# Reading a minibinder interface on a histidine-specific methyltransferase domain protein

The target is a histidine-specific methyltransferase SAM-dependent domain-containing protein from Candidatus Pelagibacterales, possibly just one domain of it. The binding site combines a helical surface with neighboring loops rich in aromatic and acidic residues.

Target sequence: MKSFLKEASLGLSKKNKKLSSKWFYDFHGSKLFEQITKLEEYYPTRTERKILKDNKIEIANRIGKSAVLIEPGAGDIKKIAIFLSNLDKPKKFIPLDISEDYMTKISQSFKRKFPKVAITPKGYDFSGNNKLPFKINSSENIIIFFPGSTIGNFEKKDAVKFLKMLKSKFKAKKIIIGVDLVKDIPTLISAYDDKKGVTAKFNKNILQRINTELGGDVNLNSYKHLAIYNKSKKRIEMRLKSKNNNTIRINGSKYLIKKNEEIHTENSHKYTIKSFKNLANEAGWKIEKTWVDNKKLFSVHCLNLAL

Starting 73-residue minibinder: MISDAEFIAYAKTLSDAELDALFERLFNREWALPSNPAARAETIALYRQAKRILDELARRGNLREYYLGYRRR

Predicted starting complex, target first:
């Protein structure tokens, strides 16, 4: 797993500076993201949960017996718990997260709610080509749960590689995946630039981490949070725009930041049902079923292996 | 300024509700500090103290879900 030190140093050394969004999620970032999910502007979380709740019986039936459920990027059990009680004798739950330090709480909460289902949390950075931290039994009914439109955080080529990896490395039989949909630009931007400024704090948290973890000297007030919609790529981009000429120090190394220079911190690609179908097909998956909310804001899909 | 060991001992005397409230206060104070060299030592101290509260909640088995883990959108 690449360290925050290495990735931040590399990202700030480039002409087009970037800091990977995976580094938002220390304990501060996780708290801020929880606040984001409760914002009126942030429709994705509540919309996905409603889709899962409204369709939990059909989702469970399509998953089938004796499932081994794997959730890459699981920070809690809230979404998987929606349909887990409807599953036919689920065998095991494997939440994957890059932070192992806090996995104990997930296990305790899960065991209390689902005492007959084994839980095996594992540290894993699914955004790279990393070795699996566990052995796969390909004869088992391996099901991936990948909610939250996290697929949209990948560039298209990397999203295809990730979905291929779920087939080749995880030996997954099916994927239950949440995908945010294209819609009017004001709704999209508002979801990433709320009036209360919680998302702005979330974005700036990556600079705060440079200060607290990497010996940095960043003045957070020198940066403005931006959420923009890139029409050609059909994605929200989060960026930090520098208000002045300044530097960012990381363990003694200095990186020059010009006035009006932007640091790219997040992509969230938005799909149509057709464009997501095409992405899945390119990766060797086909859509078995799609569920959409009444306002067509968000989608959940069951993918199975293409011939 | 209270030592790290003294803070850990203090945290053990608090209820879960008091720990949650203290975490909120530390979180808010850290974000209220100016981002300059004069405030750096206090910023790091508040960050460390917030982490010690989460460590104690985890030791009790009572760490709240939203303080956990990596999430993407």
């Amino acid at each position: 797993m690449k360290s925050f030190l290495k990735e931040a140093s590399l990202g700030l050394s480039k002409k087009n500076k970037k800091l990977s969004s995976k580094w938002f999620y220390d304990f501060h970032g996780s708290k801020l993201f929880e606040q984001i999910t409760k914002l009126e502007e942030y429709y994705p979380t509540r919309t996905e949960r409603k889709i899962l709740k409204d369709n939990k019986i059909e989702i469970a039936n399509r998953i089938g017996k004796s499932a081994v459920l794997i959730e890459p990027g699981a920070g809690d059990i809230k979404k998987i718990a929606i349909f887990l009680s409807n599953l036919d004798k689920p065998k095991k739950f494997i939440p994957l997260d890059i932070s192992e330090d806090y996995m104990t709480k997930i296990s305790q909460s899960f065991k209390r709610k689902f005492p007959k289902v084994a839980i095996t949390p594992k540290g894993y950075d699914f955004s790279g080509n990393n070795k699996l931290p566990f052995k796969i039994n390909s004869s088992e009914n391996i099901i991936i749960f990948f909610p939250g439109s996290t697929i949209g955080n990948f560039e298209k080529k990397d999203a295809v590689k990730f979905l291929k990896m779920l087939k080749s490395k995880f030996k997954a039989k099916k994927i239950i995946i949440g995908v945010d949909l294209v819609k009017d630009i004001p709704t999209l931007i508002s979801a990433y630039d709320d009036k209360k400024g919680v998302t702005a704090k979330f974005n700036k948290n990556i600079l705060q981490r440079i200060n607290t973890e990497l010996g940095g000297d960043v003045n957070l007030n020198s940066y403005k949070h931006l959420a923009i919609y890139n029409k050609s790529k059909k994605r929200i981009e989060m960026r930090l725009k520098s208000k002045n000429n300044n530097t960012i120090r990381i363990n003694g190394s200095k990186y020059l930041i010009k006035k009006n220079e932007e640091i790219h911190t997040e992509n969230s690609h938005k799909y149509t049902i057709k464009s997501f179908k095409n992405l899945a097909n390119e990766a060797g998956w086909k859509i078995e079923k799609t569920w959409v909310d009444n306002k067509k804001l968000f989608s959940v899909h069951c993918l199975n292996l293409a011939l | 300024m209270i030592s790290d060991a003294e803070f850990i001992a203090y945290a053990k005397t608090l209820s879960d509700a008091e720990l949650d409230a203290l975490f909120e206060r530390l979180f808010n104070r850290e974000w209220a500090l100016p981002s300059n060299p004069a405030a750096r030592a206090e910023t790091i101290a508040l960050y460390r103290q917030a982490k010690r509260i989460l460590d104690e909640l985890a030791r009790r088995g009572n760490l709240r879900e939203y303080y956990l883990g990596y999430r993407r959108r």

The binder's second and third helices lie against target Phe27, His28 and Lys31 and reach toward Gln208 and Leu220. Its C-terminal tail runs past target Tyr25, Phe33 and Asp76. All structures here are computer models, and the binding effects are predicted from them, not measured.

## The tail and the helix beside it

The starting design is the current lead, and the first mutant is p.Leu63Lys. Binder Leu63, early in the tail, rests against target Tyr102. If you make this substitution, predicted binding goes down. The mutant has no reliable modelled placement, so we can only infer that a charged lysine suits this aromatic neighbor less well than leucine does.

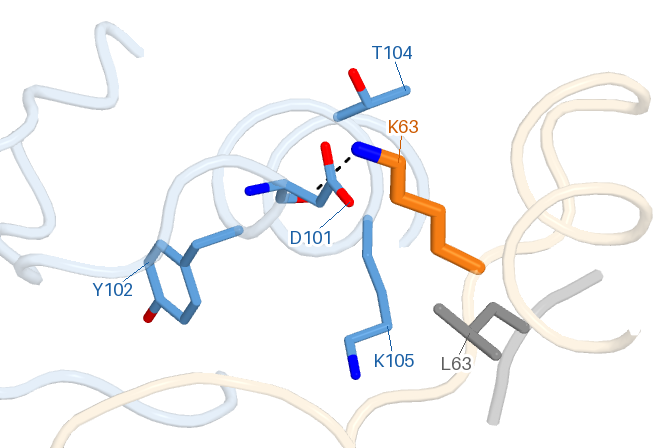
The p.Leu63Lys site, with the old side chain in gray, the new one in orange, and target residues including Tyr102 and Lys105 in blue. Dashes in these pictures mark polar contacts in a single prediction; some don't hold up in repeat predictions, and the text doesn't count them.

In p.Arg72Asp, the original arginine lies against target Thr150 and Asn153, and its backbone hydrogen-bonds to Thr150. Versus the current lead, this variant is predicted to be the weaker binder. Its position on the target is uncertain, but aspartate is short and negative, so lost reach or reversed charge could be responsible.

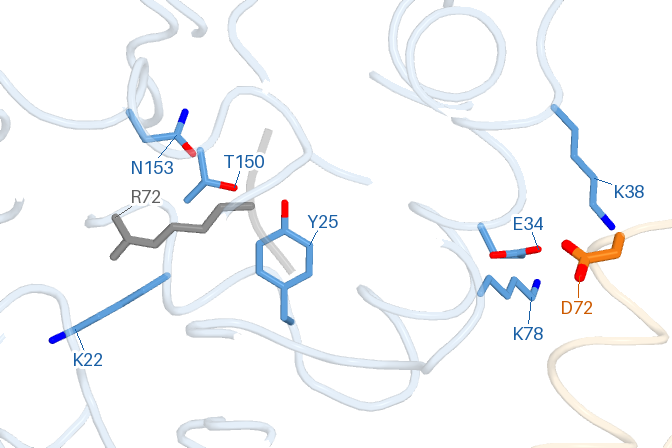
The p.Arg72Asp mutant laid onto the earlier design's pose, with target residues including Tyr25, Thr150 and Asn153.

The mutant p.Phe27Trp + p.Arg73His changes both helix and tail. Binder Phe27 contacts target His28, Lys31 and Leu32. Binder Arg73 touches target Phe33, Tyr42 and Tyr192, forms a salt bridge with Glu266, and hydrogen-bonds through its backbone to Asn153 and Ser268. Honestly, the prediction looks like a step backward. No dependable pose emerges. Tryptophan may be too bulky, or histidine may fail to replace the salt bridge.

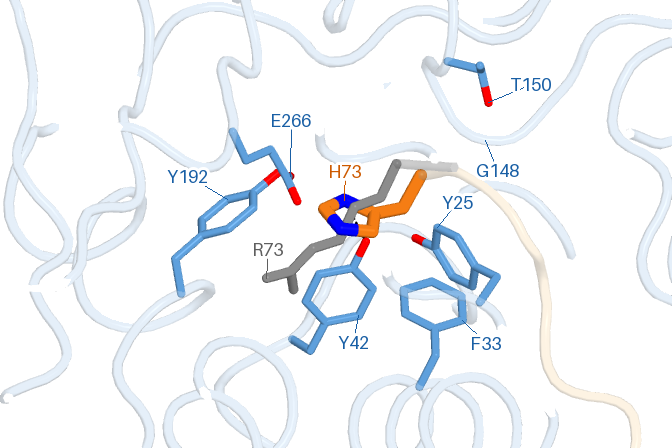
The p.Arg73His substitution among target residues including Phe33, Tyr42, Tyr192 and Glu266.

## The turn between the second and third helices

Next is p.Pro34Val, at the end of the binder's second helix, where proline makes no consistent target contact. Put valine here, and predicted binding goes up sharply. Val34 settles against target Gln208 and Leu220, suggesting that its branched, nonpolar side chain covers surface that proline leaves unused. Removing proline may also relax the backbone. Contacts shift as far away as the tail, where binder Arg72 gains a hydrogen bond to target Ser127. This mutant becomes the current lead.

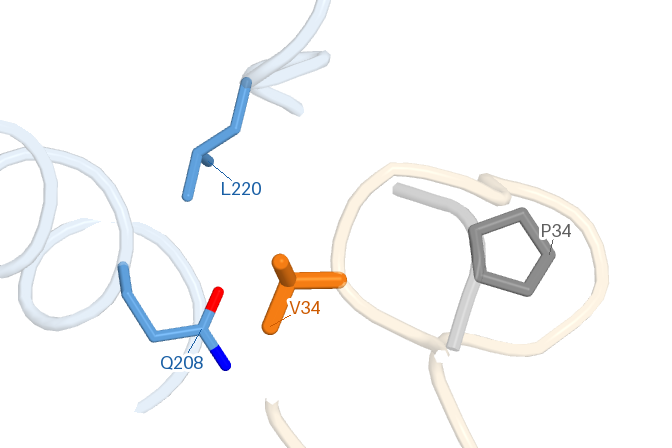
The p.Pro34Val site with target Gln208 and Leu220, showing the old binder laid onto the new pose.

In the third helix, p.Arg40Glu replaces an arginine that touches target Asp217 and hydrogen-bonds to the backbone of Val218. Against the current lead, this variant is expected to be a much weaker binder. Its contacts cannot be assigned with confidence. Glutamate cannot donate that hydrogen bond, however, and would plausibly repel Asp217.

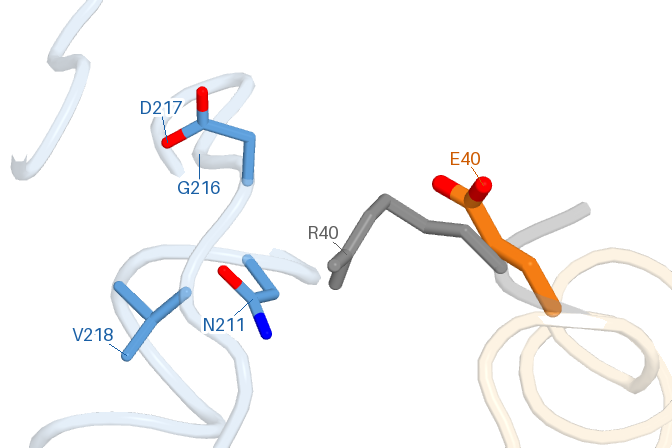
The p.Arg40Glu substitution beside target Asn211, Gly216, Asp217 and Val218.

The pair p.Val34Ser + p.Pro37Asn replaces the valine on target Gln208 and Leu220 and a loop proline on target Asn219. In the model, this looks like a large step backward. Asn37 still meets Asn219, but Ser34 only grazes the valine's partners. Lost nonpolar packing is a reasonable explanation, although a more flexible loop could also contribute.

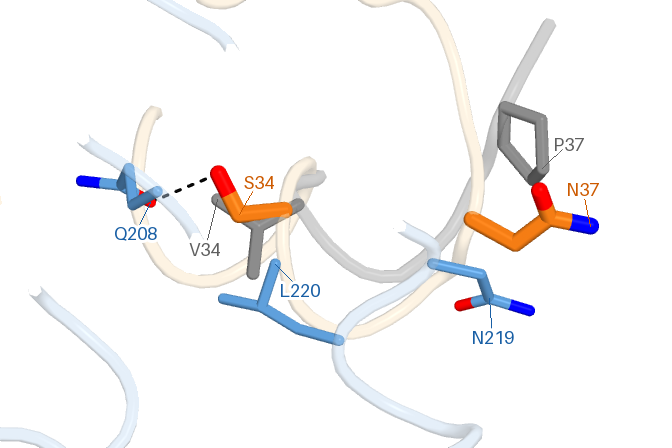
The p.Val34Ser + p.Pro37Asn sites with target Gln208, Asn219 and Leu220.

## Around target Lys31 and along the tail

Both binder residues changed in p.Phe23Leu + p.Tyr67Phe lean on target Lys31, and Phe23 also touches target Phe27. With these substitutions, computed binding drops steeply. There is no trustworthy pose to explain why. The cost could come from losing the ring at position 23, the hydroxyl at position 67, or both.

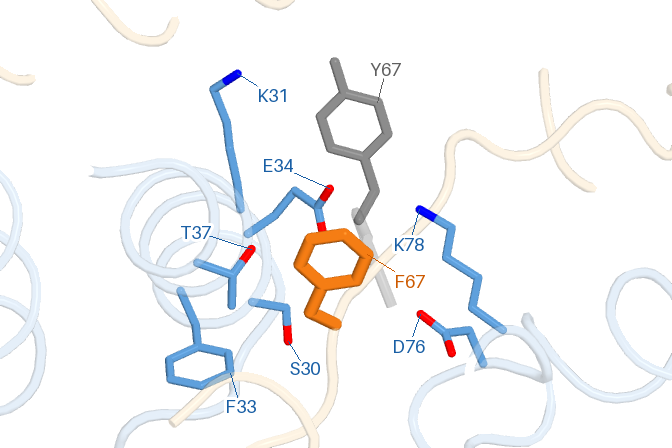
The p.Tyr67Phe substitution laid onto the earlier design's pose, near target residues including Ser30, Lys31 and Glu34.

The mutant p.Tyr67Arg changes only that tyrosine on target Lys31. Compared with the current lead, it is predicted to bind more weakly. Arg67 instead contacts target Asp76 and makes a backbone hydrogen bond to Ser30, while binder Arg40 and Arg72 lose hydrogen bonds elsewhere. The new contacts apparently do not make up for those given up.

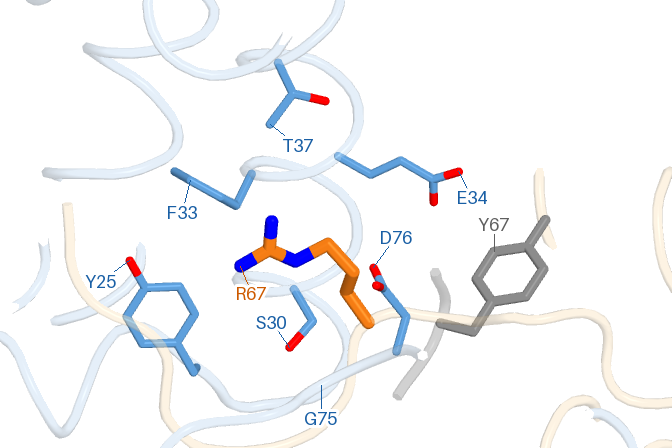
The p.Tyr67Arg site with target residues including Ser30 and Asp76, showing the old binder laid onto the new pose.

In p.Gly61Tyr + p.Arg71Trp, both original residues make only glancing contact in the current lead, Gly61 with target Lys105 and Arg71 with target Tyr25. Frankly, the computed result looks like a major setback. The mutant cannot be placed reliably, and such light contacts do not explain the loss. Large rings might crowd the tail, or it may depend on glycine's flexibility or arginine's charge.

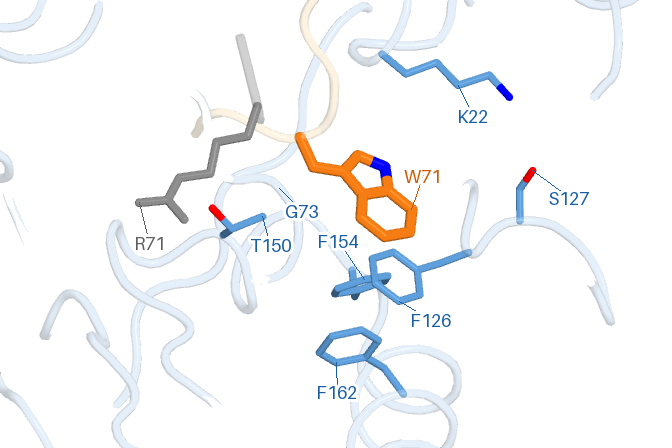
The p.Arg71Trp substitution with target residues including Lys22, Phe126, Thr150 and Phe154.

## The helical face

The mutant p.Val34Thr + p.Leu54Ile alters the valine on target Gln208 and Leu220 and a leucine on target Phe27. Make both changes, and predicted binding falls. Ile54 keeps its partner, while Thr34 retains only Leu220. Together with the serine mutant, this suggests a preference for valine over small polar side chains at position 34, though each comparison includes a second substitution.

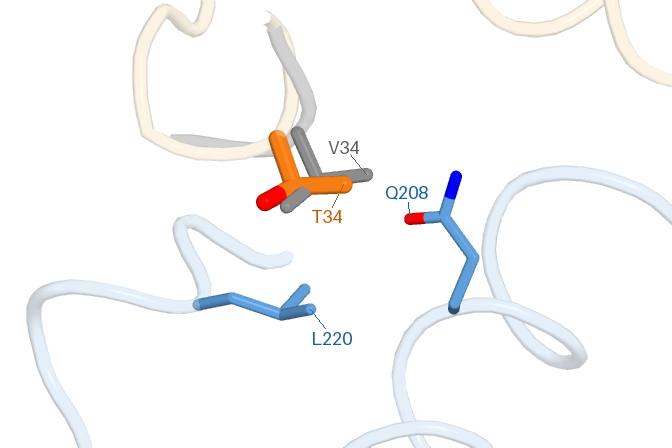
The p.Val34Thr substitution next to target Gln208 and Leu220.

With p.Glu24Lys, the residue replaced is a second-helix glutamate that forms a salt bridge with target Lys31. Versus the current lead, this is predicted to be by far the weaker binder. Lys24 finds no lasting target contact. The likely reason is that an attractive charge pair has given way to neighboring positive charges.

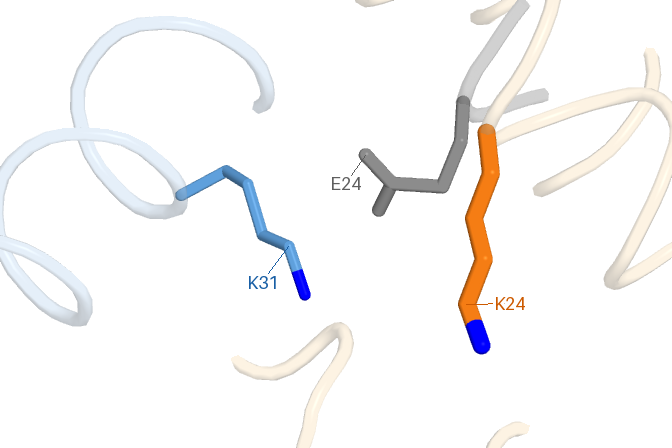
The p.Glu24Lys substitution and target Lys31.

On the same helix comes p.Phe27Tyr + p.Glu30Phe. Binder Phe27 sits against target His28, Lys31 and Leu32, and binder Glu30 hydrogen-bonds to target His28 and Gln208. In the prediction, this looks like a big improvement, and it becomes the current lead.

Tyr27 keeps the His28 and Lys31 contacts, and Phe30 lies against His28 and Gln208. Neighboring binder Trp31 now touches both His28 and Gln208 and hydrogen-bonds to the histidine. An aromatic cluster around target His28 may be worth more than glutamate's hydrogen bonds, which compete with water. The predicted gain comes despite binder Val34 losing contact with target Leu220, and neither substitution can be credited alone.

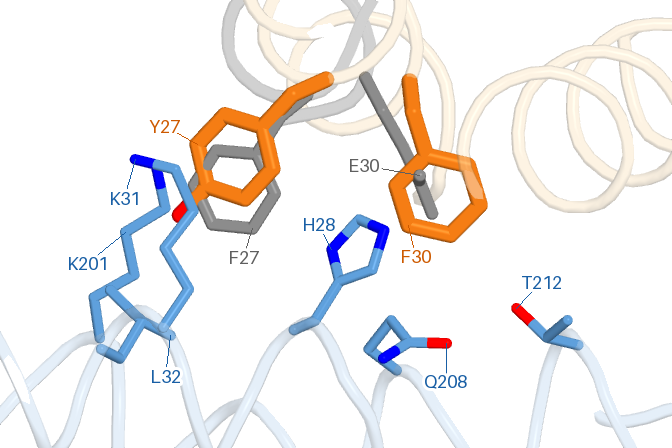
The p.Phe27Tyr + p.Glu30Phe sites with target residues including His28, Lys31 and Gln208.

Across on the third helix, p.Ala50Gln replaces an alanine that touches target Phe27. If you make this change, predicted binding stays about the same. Gln50 keeps that contact and adds a hydrogen bond to target His28, but the backbones of binder Gly61 and Gly69 lose hydrogen bonds to the target. Gains and losses may cancel, and the current lead keeps alanine.

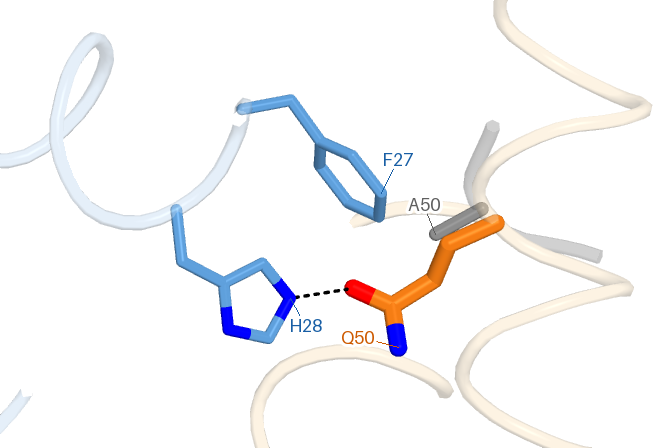
The p.Ala50Gln substitution beside target Phe27 and His28.

## The tail near target Gly75 and Asp97

In p.Leu68Tyr + p.Tyr70Lys, the original leucine touches target Gly75 and Asp76, with a backbone hydrogen bond to Ser30. The original tyrosine contacts target Tyr25, Asp97, Ile98 and Ser99, and bonds backbone to backbone with Gly75. Relative to the current lead, this variant is predicted to bind about equally well. Tyr68 moves onto target Tyr102, while Lys70 keeps the backbone bond and forms a salt bridge with Asp97. These contacts may offset the lost packing, but the pair is not carried forward.

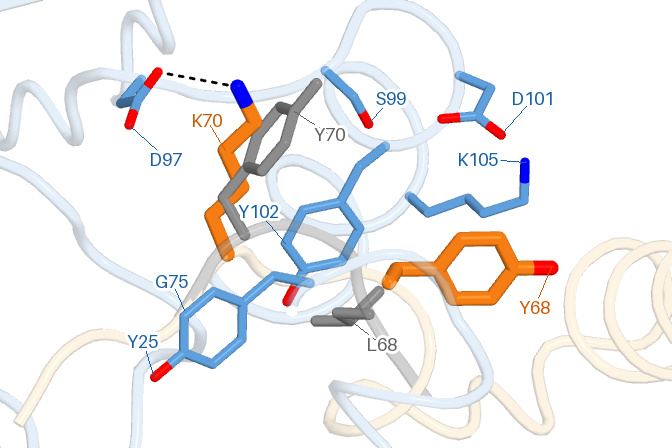
The p.Leu68Tyr + p.Tyr70Lys sites with target residues including Gly75, Asp97 and Tyr102.

The substitution p.Tyr70Arg changes only the tyrosine that lies between target Tyr25 and the Asp97 loop. Honestly, the prediction looks like a wash, and the current lead stays. Arg70 retains just the Tyr25 contact, while binder Arg72 regains its hydrogen bond to target Ser127. The contacts do not fully explain this tolerance, though the tail may have several comparable arrangements.

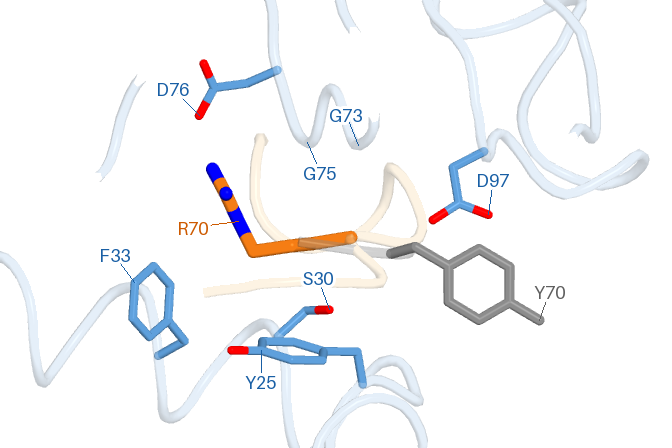
The p.Tyr70Arg substitution with target residues including Tyr25, Gly75 and Asp97.

## The whole interface

The best design overall carries p.Phe27Tyr + p.Glu30Phe + p.Pro34Val. Its interface is modelled with confidence, and it is predicted to bind far better than the starting design.

Final sequence: MISDAEFIAYAKTLSDAELDALFERLYNRFWALVSNPAARAETIALYRQAKRILDELARRGNLREYYLGYRRR

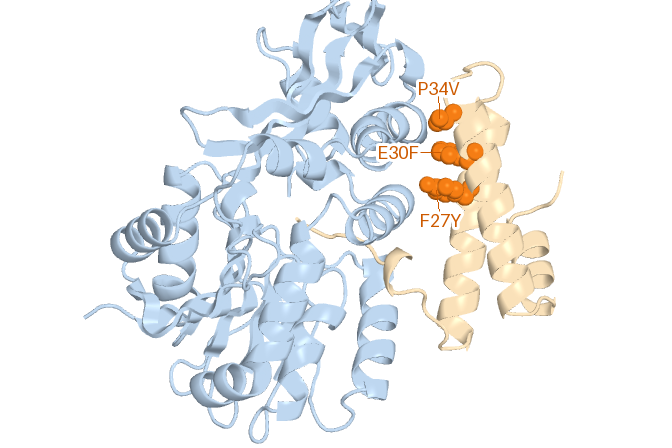
The final complex, with the target in pale blue, the binder in pale orange, and the side chains changed by p.Phe27Tyr + p.Glu30Phe + p.Pro34Val as orange spheres.

The predictions favor aromatic side chains at binder positions 27, 30 and 31 around target His28, with valine at 34 against target Gln208. They also favor a negative charge at binder position 24 for target Lys31, and arginine at 40 to hydrogen-bond to the target backbone. Binder Phe23, Tyr47, Ala50 and Leu54 provide a largely nonpolar seat for target Phe27.

In the binder's tail, the models favor keeping Leu63, Tyr67 and Arg72, which ends up paired with target Asp97. Binder Arg71 and Arg73 also meet acidic target residues, though both were changed only in double mutants. Positions 50, 68 and 70 tolerate the substitutions tried, with no predicted gain. The changes to avoid, on these predictions, are charge reversals at 24, 40 and 72 and, less certainly, small polar residues at 34 and bulky rings at 61 and 71 together.